The target is an acyl carrier protein from Flavobacteriaceae.

Target sequence: METEERYQKLKEIIKIYLPEDVSILEVTNESHFINELNINSANLVDIVLDVEDAFDITLENEDMDQMLTVNDALQIIQNKLDAK

Starting antibody Fv, with VH and VL each numbered sequentially: VH: EVQLVESGPGLVKPSETLSLTCTVSRFKISDFVFTWIRQPPGKGLEWIGGIYGSGSTFYSSWAKSRVTISVDTSKNQFSLKLSSVTAADTAVYYCARFYSGGYGGPTTRLLWGQGTLVTVSS VL: DIQMTQSPSSLSASVGDRVTITCQSIKSYSDFRVGWYQQKPGKAPKLLIYETDILKSGVPSRFSGSGSGTDFTLTISSLQPEDFATYYCAGKLSDSSPWTFGQGTKVEIK

Predicted structure:
């Protein structure tokens, strides 16, 4: 899966969980899910489940703990796709 | 991996209490809203009721008189008790969790357990 | 407690047909949302559409949802062999916990 395709699929997922006062246009690779996008921990659990479904991968608890920024998520997804 | 698993006796005698437990993994029960749904063989889905992780419950009108839903946060479990069962209570029982949205509470999307058949028979 | 009526209760269709299933709420609510679930025998229901019109990731684009007011629709633009199943709408108001299911629509091969 190409880097841009992976990024667009991830942004589509994140958009579902953004608060009203955060635009998807403000999201960058460096964006922090909790601290900058105001995505709470419950919503982050649901993002993980949607990522697993969208990319047909399984995330471990360690991966979820390390998923702090959009770029962290992109890297974790790529690592799991490469391991398939 | 499966994140909600129903457990309990598969056979219950008429007039007794049906008792099921849903064990939740990968997330804390206190953060979410949960529900029980059943499906009699060959029939449609029937909503029973639900519970907030805080312990607050809500029920369908038919369930209010017969059903108790409870939560045990120390075990990460929630449960269903249905009293005075008859053959009409034979069904596959599902536990489920609501997905949340942005600022929001529960959405129209559920995370389902695998379901467990409970038969009411003498 | 059923606040929605699903129609038809069953239908027969051929591969390639356009299939439309509707759910109607008893009353018009400004913030009523529906989800659409597919169920095959012996399996738990599988989500297709949530929040009325959002396609779940991995679900084929031949499925779409729409609706407003009291009327909500699931459309399968070109029925495939794997789409023979029972379909349920499920709905709720934004600020309430009560949940409701339609009675289901069985889609059978003609």
């Amino acid at each position: 899966m190409e880097t841009e395709e992976r990024y667009q699929k991830l942004k589509e997922i994140i958009k579902i969980y953004l608060p009203e006062d955060v635009s998807i246009l403000e999201v960058t690779n460096e964006s922090h899910f909790i601290n900058e996008l105001n995505i709470n921990s419950a919503n982050l659990v649901d993002i993980v489940l949607d990522v697993e479904d969208a990319f047909d991968i399984t995330l471990e608890n360690e991966d979820m703990d390390q998923m702090l920024t959009v770029n962290d998520a992109l890297q974790i997804i790529q690592n799991k796709l490469d391991a398939k | 991996e499966v994140q909600l698993v129903e457990s309990g006796p598969g056979l219950v005698k008429p007039s007794e209490t049906l008792s099921l437990t849903c064990t939740v993994s990968r997330f804390k029960i206190s953060d979410f809203v949960f529900t029980w749904i059943r499906q009699p063989p060959g029939k449609g889905l029937e909503w029973i009721g639900g519970i907030y992780g805080s312990g607050s419950t809500f029920y369908s009108s038919w369930a209010k008189s017969r059903v108790t839903i409870s939560v045990d946060t120390s075990k990460n479990q929630f449960s269903l008790k249905l009293s005075s069962v008859t053959a009409a209570d034979t069904a596959v029982y599902y536990c489920a969790r609501f997905y949340s949205g942005g600022y929001g509470g529960p959405t129209t999307r559920l995370l389902w357990g695998q379901g467990t058949l409970v038969t009411v028979s003498s | 407690d059923i606040q929605m009526t699903q129609s038809p209760s069953s239908l027969s269709a051929s591969v390639g047909d356009r299939v439309t299933i509707t759910c109607q709420s008893i009353k018009s609510y400004s913030d009523f949302r529906v989800g659409w679930y597919q169920q095959k025998p012996g399996k738990a229901p599988k989500l297709l559409i949530y929040e009325t019109d959002i396609l779940k990731s991995g679900v084929p684009s031949r499925f779409s949802g729409s609706g407003s007011g009291t009327d909500f629709t699931l459309t399968i633009s070109s029925l495939q062999p794997e789409d023979f199943a029972t379909y349920y709408c499920a709905g709720k108001l934004s600020d309430s916990s009560p949940w409701t299911f339609g009675q289901g629509t069985k889609v059978e091969i003609k």

All structures and binding changes described here are computed predictions, not experimental observations.

The first mutant, VH S100→Y, is a poorer predicted binder than the starting design. In this CDR-H3 position, the serine's backbone hydrogen-bonds to target D46. Tyrosine keeps the same backbone atoms, so its bulky ring may be the difficulty, but the mutant has no reliable pose in which to check. The starting design remains the incumbent, the best design so far and the parent of the next mutant.

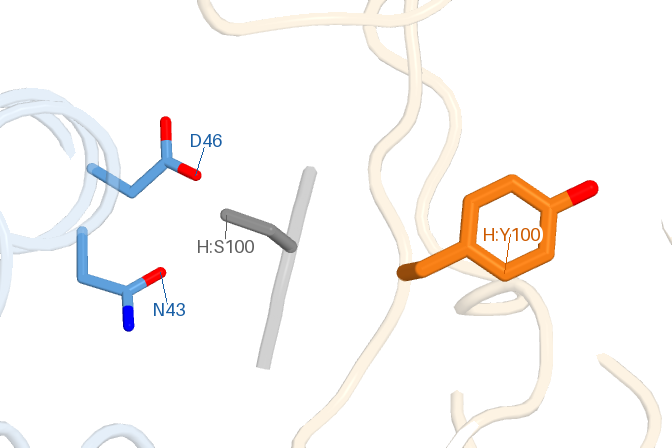
VH S100→Y is overlaid on the earlier pose near target N43 and D46, with the old side chain gray, the new one orange and target residues blue. Each close-up shows one of several predicted models, with close polar atoms joined by dashes; some don't hold up in repeat predictions, and the text doesn't count them.

VH R97→K, also in CDR-H3, underperforms in silico and is set aside. The arginine forms a salt bridge with target D46, whereas the lysine mutant cannot be placed with confidence. Both residues are positive, so charge alone seems insufficient. Arginine's longer reach and flat guanidinium group may suit this carboxylate better.

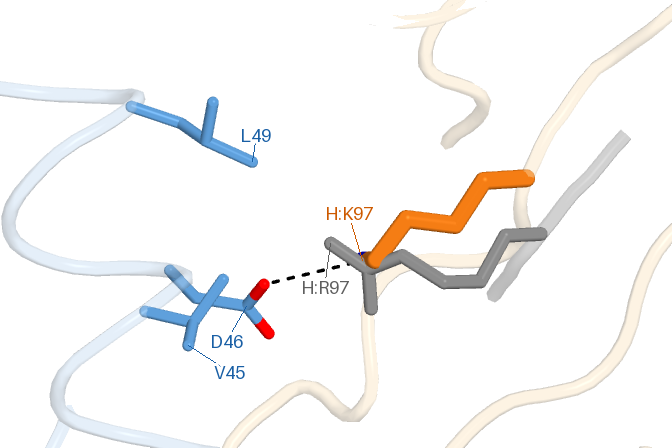
VH R97→K is shown with target V45, D46 and L49.

With the framework replacement VL Y50→W, the antibody is a better predicted binder, and this mutant becomes the incumbent. Tyrosine only grazes target I16, while tryptophan packs against it, plausibly because the larger ring system reaches further over the hydrophobic side chain. Elsewhere, VH R109 gains a hydrogen bond to target Y17 and gives up its salt bridge to target D53.

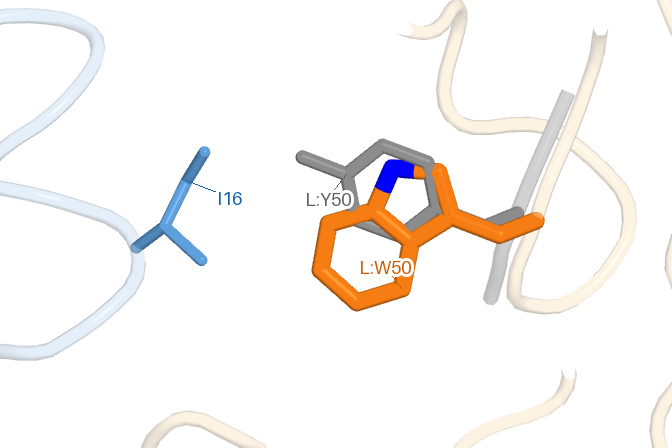
VL Y50→W is shown beside target I16.

VH F34→Y/Y103→S outperforms the incumbent in silico, and both replacements are carried forward. Position 34, in CDR-H1, makes no lasting target contact with either ring. In CDR-H3, Y103 lies against target P19, and serine loses that contact. The packing of VH Y99 on target L49 and the hydrogen bond from VH S100 to target D46 also disappear. These losses do not explain the improvement, and neither replacement can be credited alone.

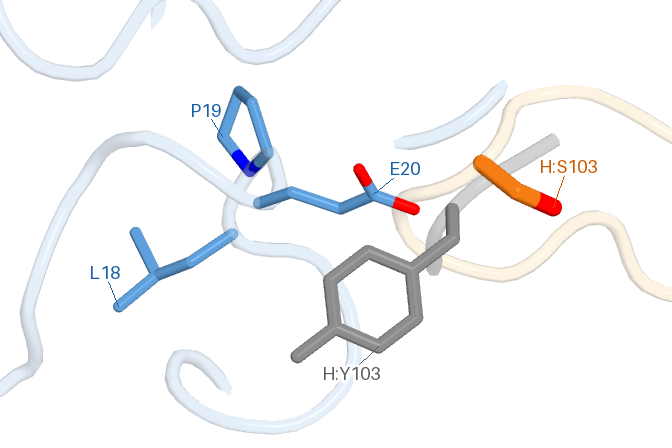
VH Y103→S is shown with target L18, P19 and E20.

The CDR-H3 mutant VH F98→P/G101→Q/T107→S is a better predicted binder and takes over as incumbent. Positions 98 and 107 have no steady contact with the target before or after, and Q101 merely brushes target I16, Y17 and N43, as glycine did. The differences appear in their neighbours. VH Y99 regains target L49, VH S100 again hydrogen-bonds to target D46, and VH G102 forms a backbone-to-backbone hydrogen bond with target I16. Adding a proline and removing a glycine both restrict a backbone, so the loop may be settling into a more useful shape, though the individual contributions cannot be separated.

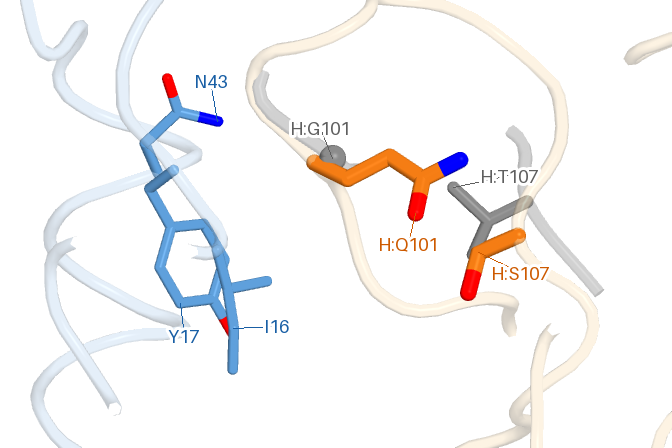
VH G101→Q/T107→S is shown with target I16, Y17 and N43.

VH R109→W underperforms by a wide margin in silico and is dropped. This CDR-H3 arginine both hydrogen-bonds to target Y17 and pairs with the negative charge of target D50. The tryptophan mutant yields no trustworthy pose, but a rigid, neutral ring cannot form that salt bridge and may also fit the space badly.

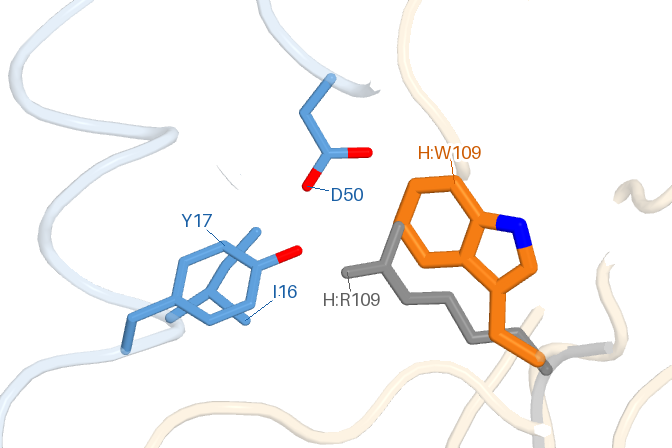
VH R109→W is overlaid on the earlier pose near target I16, Y17 and D50.

VH Y99→R, again in CDR-H3, gives a poorer predicted binder, so tyrosine stays. The tyrosine packs against target D46 and L49. Arginine keeps that packing and adds salt bridges to target D46 and D50, along with a hydrogen bond to the D46 backbone. However, VH S100 loses its hydrogen bond to target D46, and VH G102 loses its backbone bond to target I16. An attractive charge pair may not repay the disturbance to the surrounding loop.

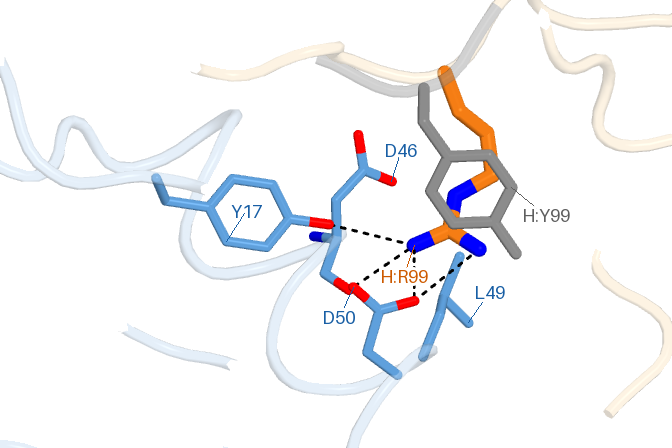
VH Y99→R is shown with target Y17, D46, L49 and D50.

Combining VH R26→I/VL K56→N produces a much poorer predicted binder, and the incumbent stands. In CDR-H1, R26 forms a salt bridge with target E52 and a hydrogen bond to the backbone of target L59. Isoleucine trades these for packing on target M64. In CDR-L2, K56 pairs with target D53, whereas asparagine only skims target D50. VH V2 also displaces VH Q3 as a packing partner of target L49. Removing positive charges that face an acidic surface is a likely cause, although the cost cannot be divided between the replacements.

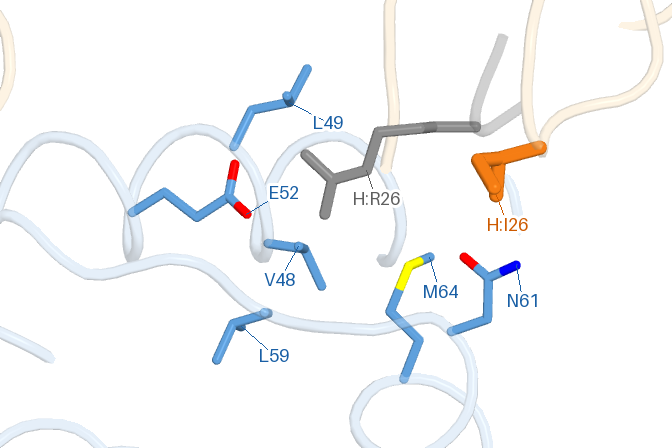
VH R26→I is shown with target V48, L49, E52, L59, N61 and M64.

VH R26→L/G102→Y underperforms heavily in silico and is not kept. Leucine rests on target L49 and M64 in place of the arginine's polar bonds to target E52 and L59. In CDR-H3, tyrosine packs against target P19, but the glycine's backbone bond to target I16 is gone. VH E1 picks up contact with target T58. The added packing seems a poor exchange for directional bonds, though either replacement could be mainly responsible.

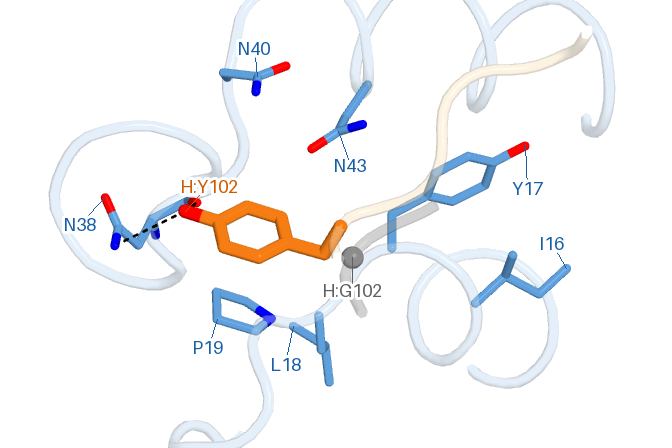
VH G102→Y is shown with nearby target residues, including I16, Y17, L18 and P19.

In CDR-L3, VL S97→P outperforms the incumbent in silico and replaces it. Neither serine nor proline holds a contact with the target, so the interface offers no direct explanation. Proline may steady the loop, but that is conjecture.

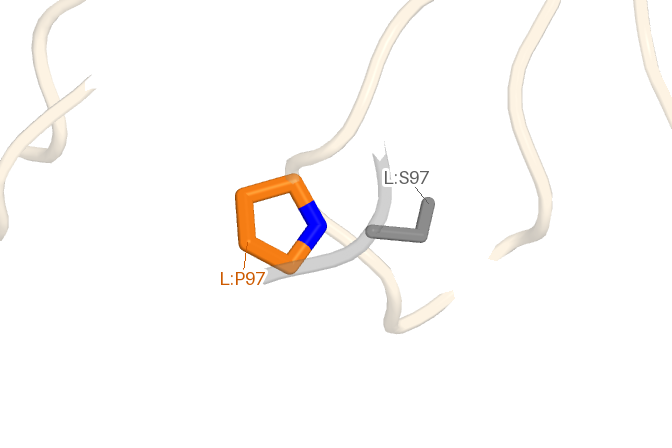
VL S97→P is shown with the old binder overlaid on the new pose and no target residue close enough to draw.

The mutant VH F32→P/R97→Y/VL S57→L is a far poorer predicted binder and is discarded. In the incumbent, F32 of CDR-H1 covers target A42, V45 and D46, R97 pairs with target D46, and S57 of CDR-L2 lies at the fringe of target D53. No dependable pose emerges for the mutant. Losing an aromatic surface and a salt bridge on the same target helix could account for the result, but no single replacement can be blamed.

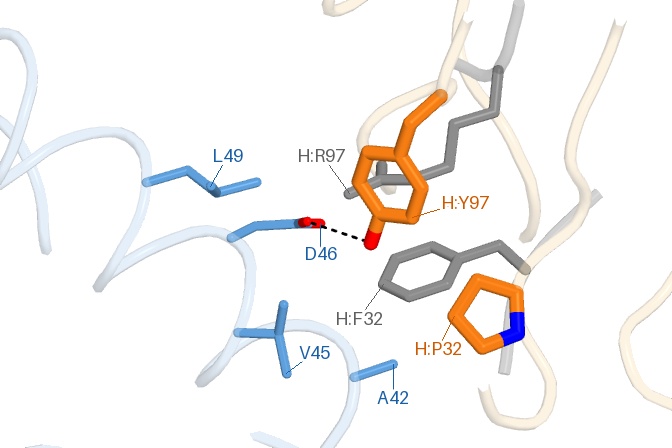
VH F32→P/R97→Y is shown with target A42, V45, D46 and L49.

VH Y99→L underperforms sharply in silico, leaving the incumbent unchanged. Tyrosine spans target D46 and L49, while leucine touches D46 without packing on L49. A hydrophobic side chain is apparently not enough here if it lacks the ring's length and breadth.

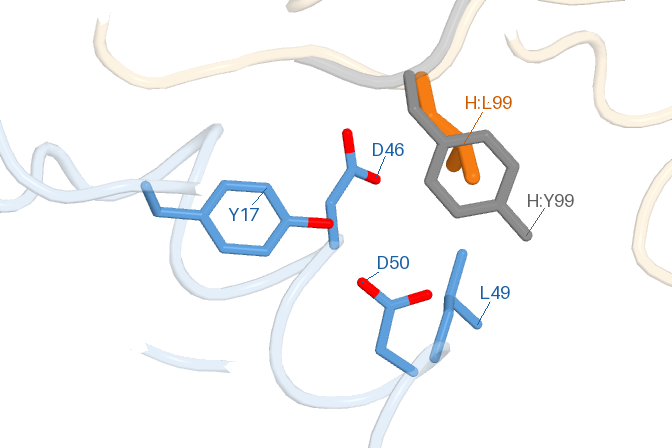
VH Y99→L is shown with target Y17, D46, L49 and D50.

VH G102→K makes the antibody a much poorer predicted binder and is not adopted. Lysine lies against target Y17 and L18, but the backbone hydrogen bond to target I16 is lost. Glycine can approach closely and adopt backbone angles that other residues find difficult, and this bond may depend on that freedom.

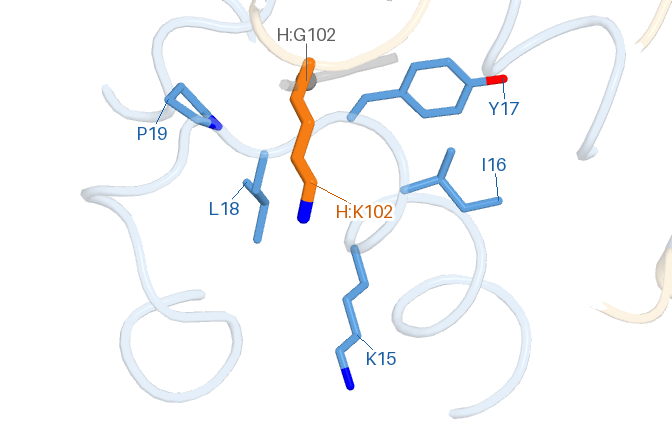
VH G102→K is shown with target K15, I16, Y17, L18 and P19.

At the same position, VH G102→S underperforms greatly in silico, and glycine is retained. Serine packs on target Y17 and hydrogen-bonds to the backbone of target L18, yet it too forfeits the bond to target I16. Tyrosine, lysine and serine differ widely in size and chemistry, so their shared loss suggests that the problem is having a side chain here at all.

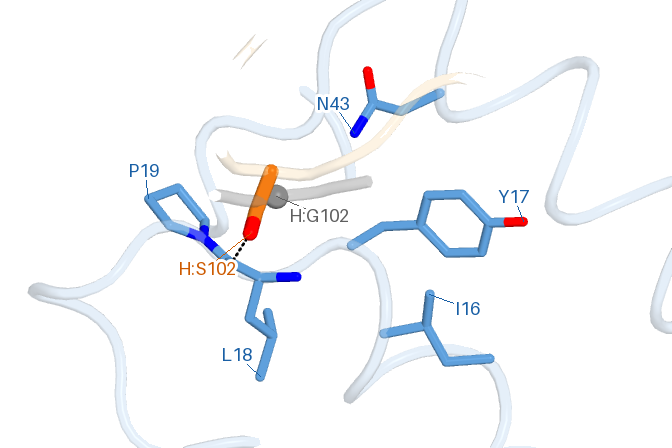
VH G102→S is shown with target I16, Y17, L18, P19 and N43.

VH R109→K is a poorer predicted binder than the incumbent, which stays. Lysine preserves the salt bridge to target D50 but not arginine's hydrogen bond to target Y17. The setback is smaller than with tryptophan, suggesting that positive charge does part of the job and that the branched guanidinium group is needed to serve both partners.

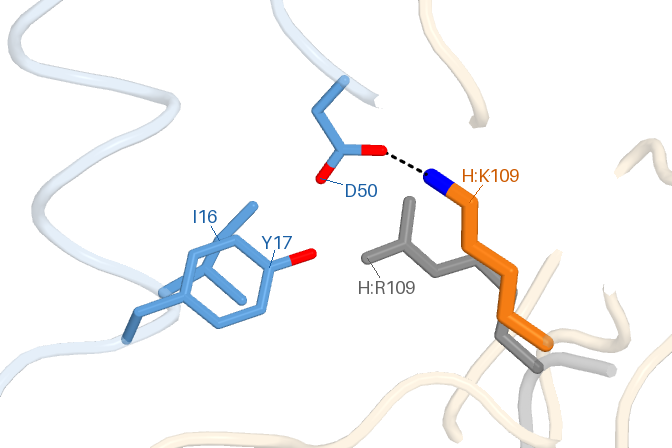
VH R109→K is shown with target I16, Y17 and D50.

VH F32→E/R97→D/VL K56→R underperforms severely in silico and is set aside. The original residues supply the packing on target A42, V45 and D46 and the salt bridges to target D46 and D53. The mutant's placement is too uncertain to assign contacts. Putting carboxylates near target D46 probably introduces repulsion, and the combination says little about VL R56, which keeps its positive charge.

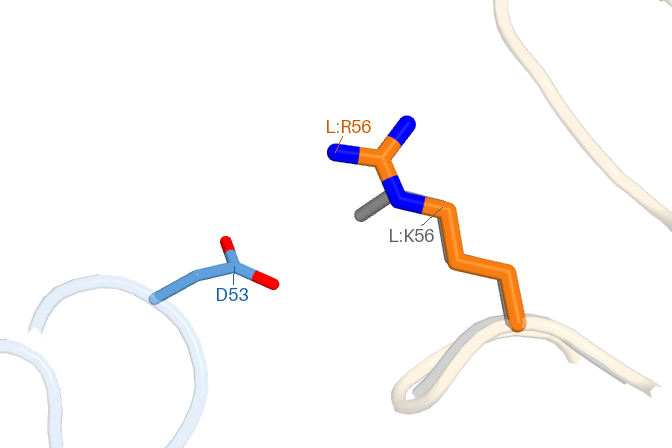
VL K56→R is overlaid on the earlier pose beside target D53.

With VH Y99→I, the result is a far poorer predicted binder, and the incumbent holds. Isoleucine packs on target Y17 and D46 but lets go of target L49. VH S100 also loses its hydrogen bonds to target N43 and D46, and VH R109 its bond to target Y17. Both branched aliphatic replacements miss L49 and fare worse than arginine, which reaches it. Tyrosine appears to provide that reach while leaving the neighbouring bonds intact.

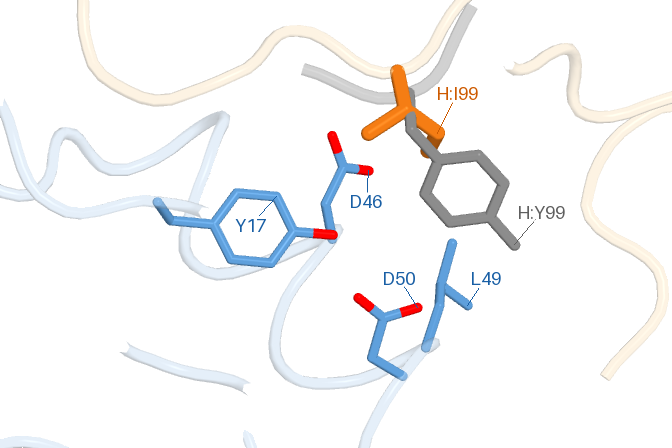
VH Y99→I is shown with target Y17, D46, L49 and D50.

VL W50→M underperforms in silico, so tryptophan remains. Methionine still packs against target I16, but VH R109 no longer hydrogen-bonds to target Y17. That bond first appeared with tryptophan and is absent with both tyrosine and methionine, suggesting that the broad indole helps organize this corner of the interface.

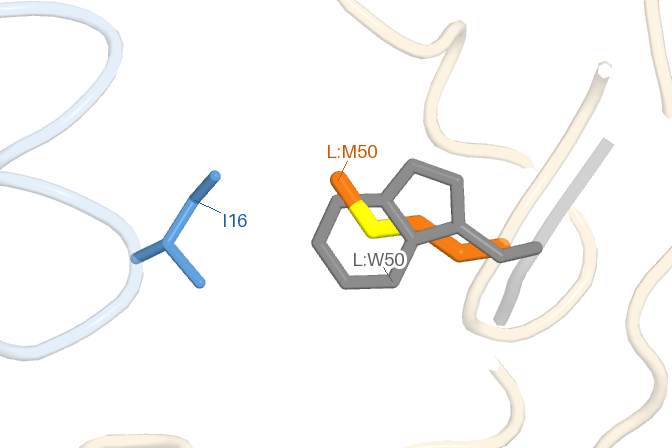
VL W50→M is shown beside target I16.

The best design overall is the incumbent established by VL S97→P, a far better predicted binder than the start, with a confidently modelled interface. It carries VH F34→Y/F98→P/G101→Q/Y103→S/T107→S and VL Y50→W/S97→P.

Final sequence: VH: EVQLVESGPGLVKPSETLSLTCTVSRFKISDFVYTWIRQPPGKGLEWIGGIYGSGSTFYSSWAKSRVTISVDTSKNQFSLKLSSVTAADTAVYYCARPYSQGSGGPSTRLLWGQGTLVTVSS VL: DIQMTQSPSSLSASVGDRVTITCQSIKSYSDFRVGWYQQKPGKAPKLLIWETDILKSGVPSRFSGSGSGTDFTLTISSLQPEDFATYYCAGKLSDSPPWTFGQGTKVEIK

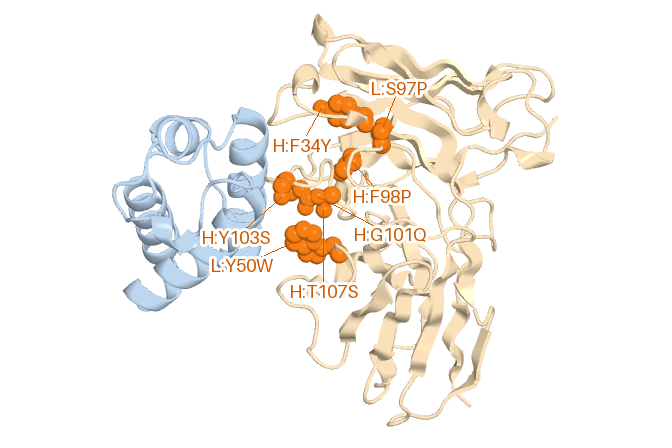
The whole final complex shows the target in pale blue, the binder in pale orange and side chains that differ from the start as orange spheres.

For this target, the predictions favor positive side chains along the acidic helical face: VH R97 at target D46, VH R109 at target D50 and Y17, VH R26 at target E52, and VL K56 at target D53. Arginine is preferred to lysine at VH 97 and 109, while the evidence for VH 26 and VL 56 comes only from combined replacements.

Around those charges, the predictions favor aromatic surfaces. VH Y99 spans target D46 and L49, and VL W50 covers target I16. VH F27 and F32 pack around target V45, though neither is tested alone. CDR-H3 is best served by serine at VH 100, hydrogen-bonding to target N43 and D46, and glycine at VH 102, meeting the backbone of target I16. Residues with little direct contact can also matter, as VL P97 shows.

The changes to avoid, on these predictions, are a side chain at VH 102, a bulky ring at VH 100 or 109, branched aliphatic residues at VH 99, and probably negative charge near target D46. New contacts are no guarantee of better predicted binding, especially when they cost CDR-H3 its existing hydrogen bonds.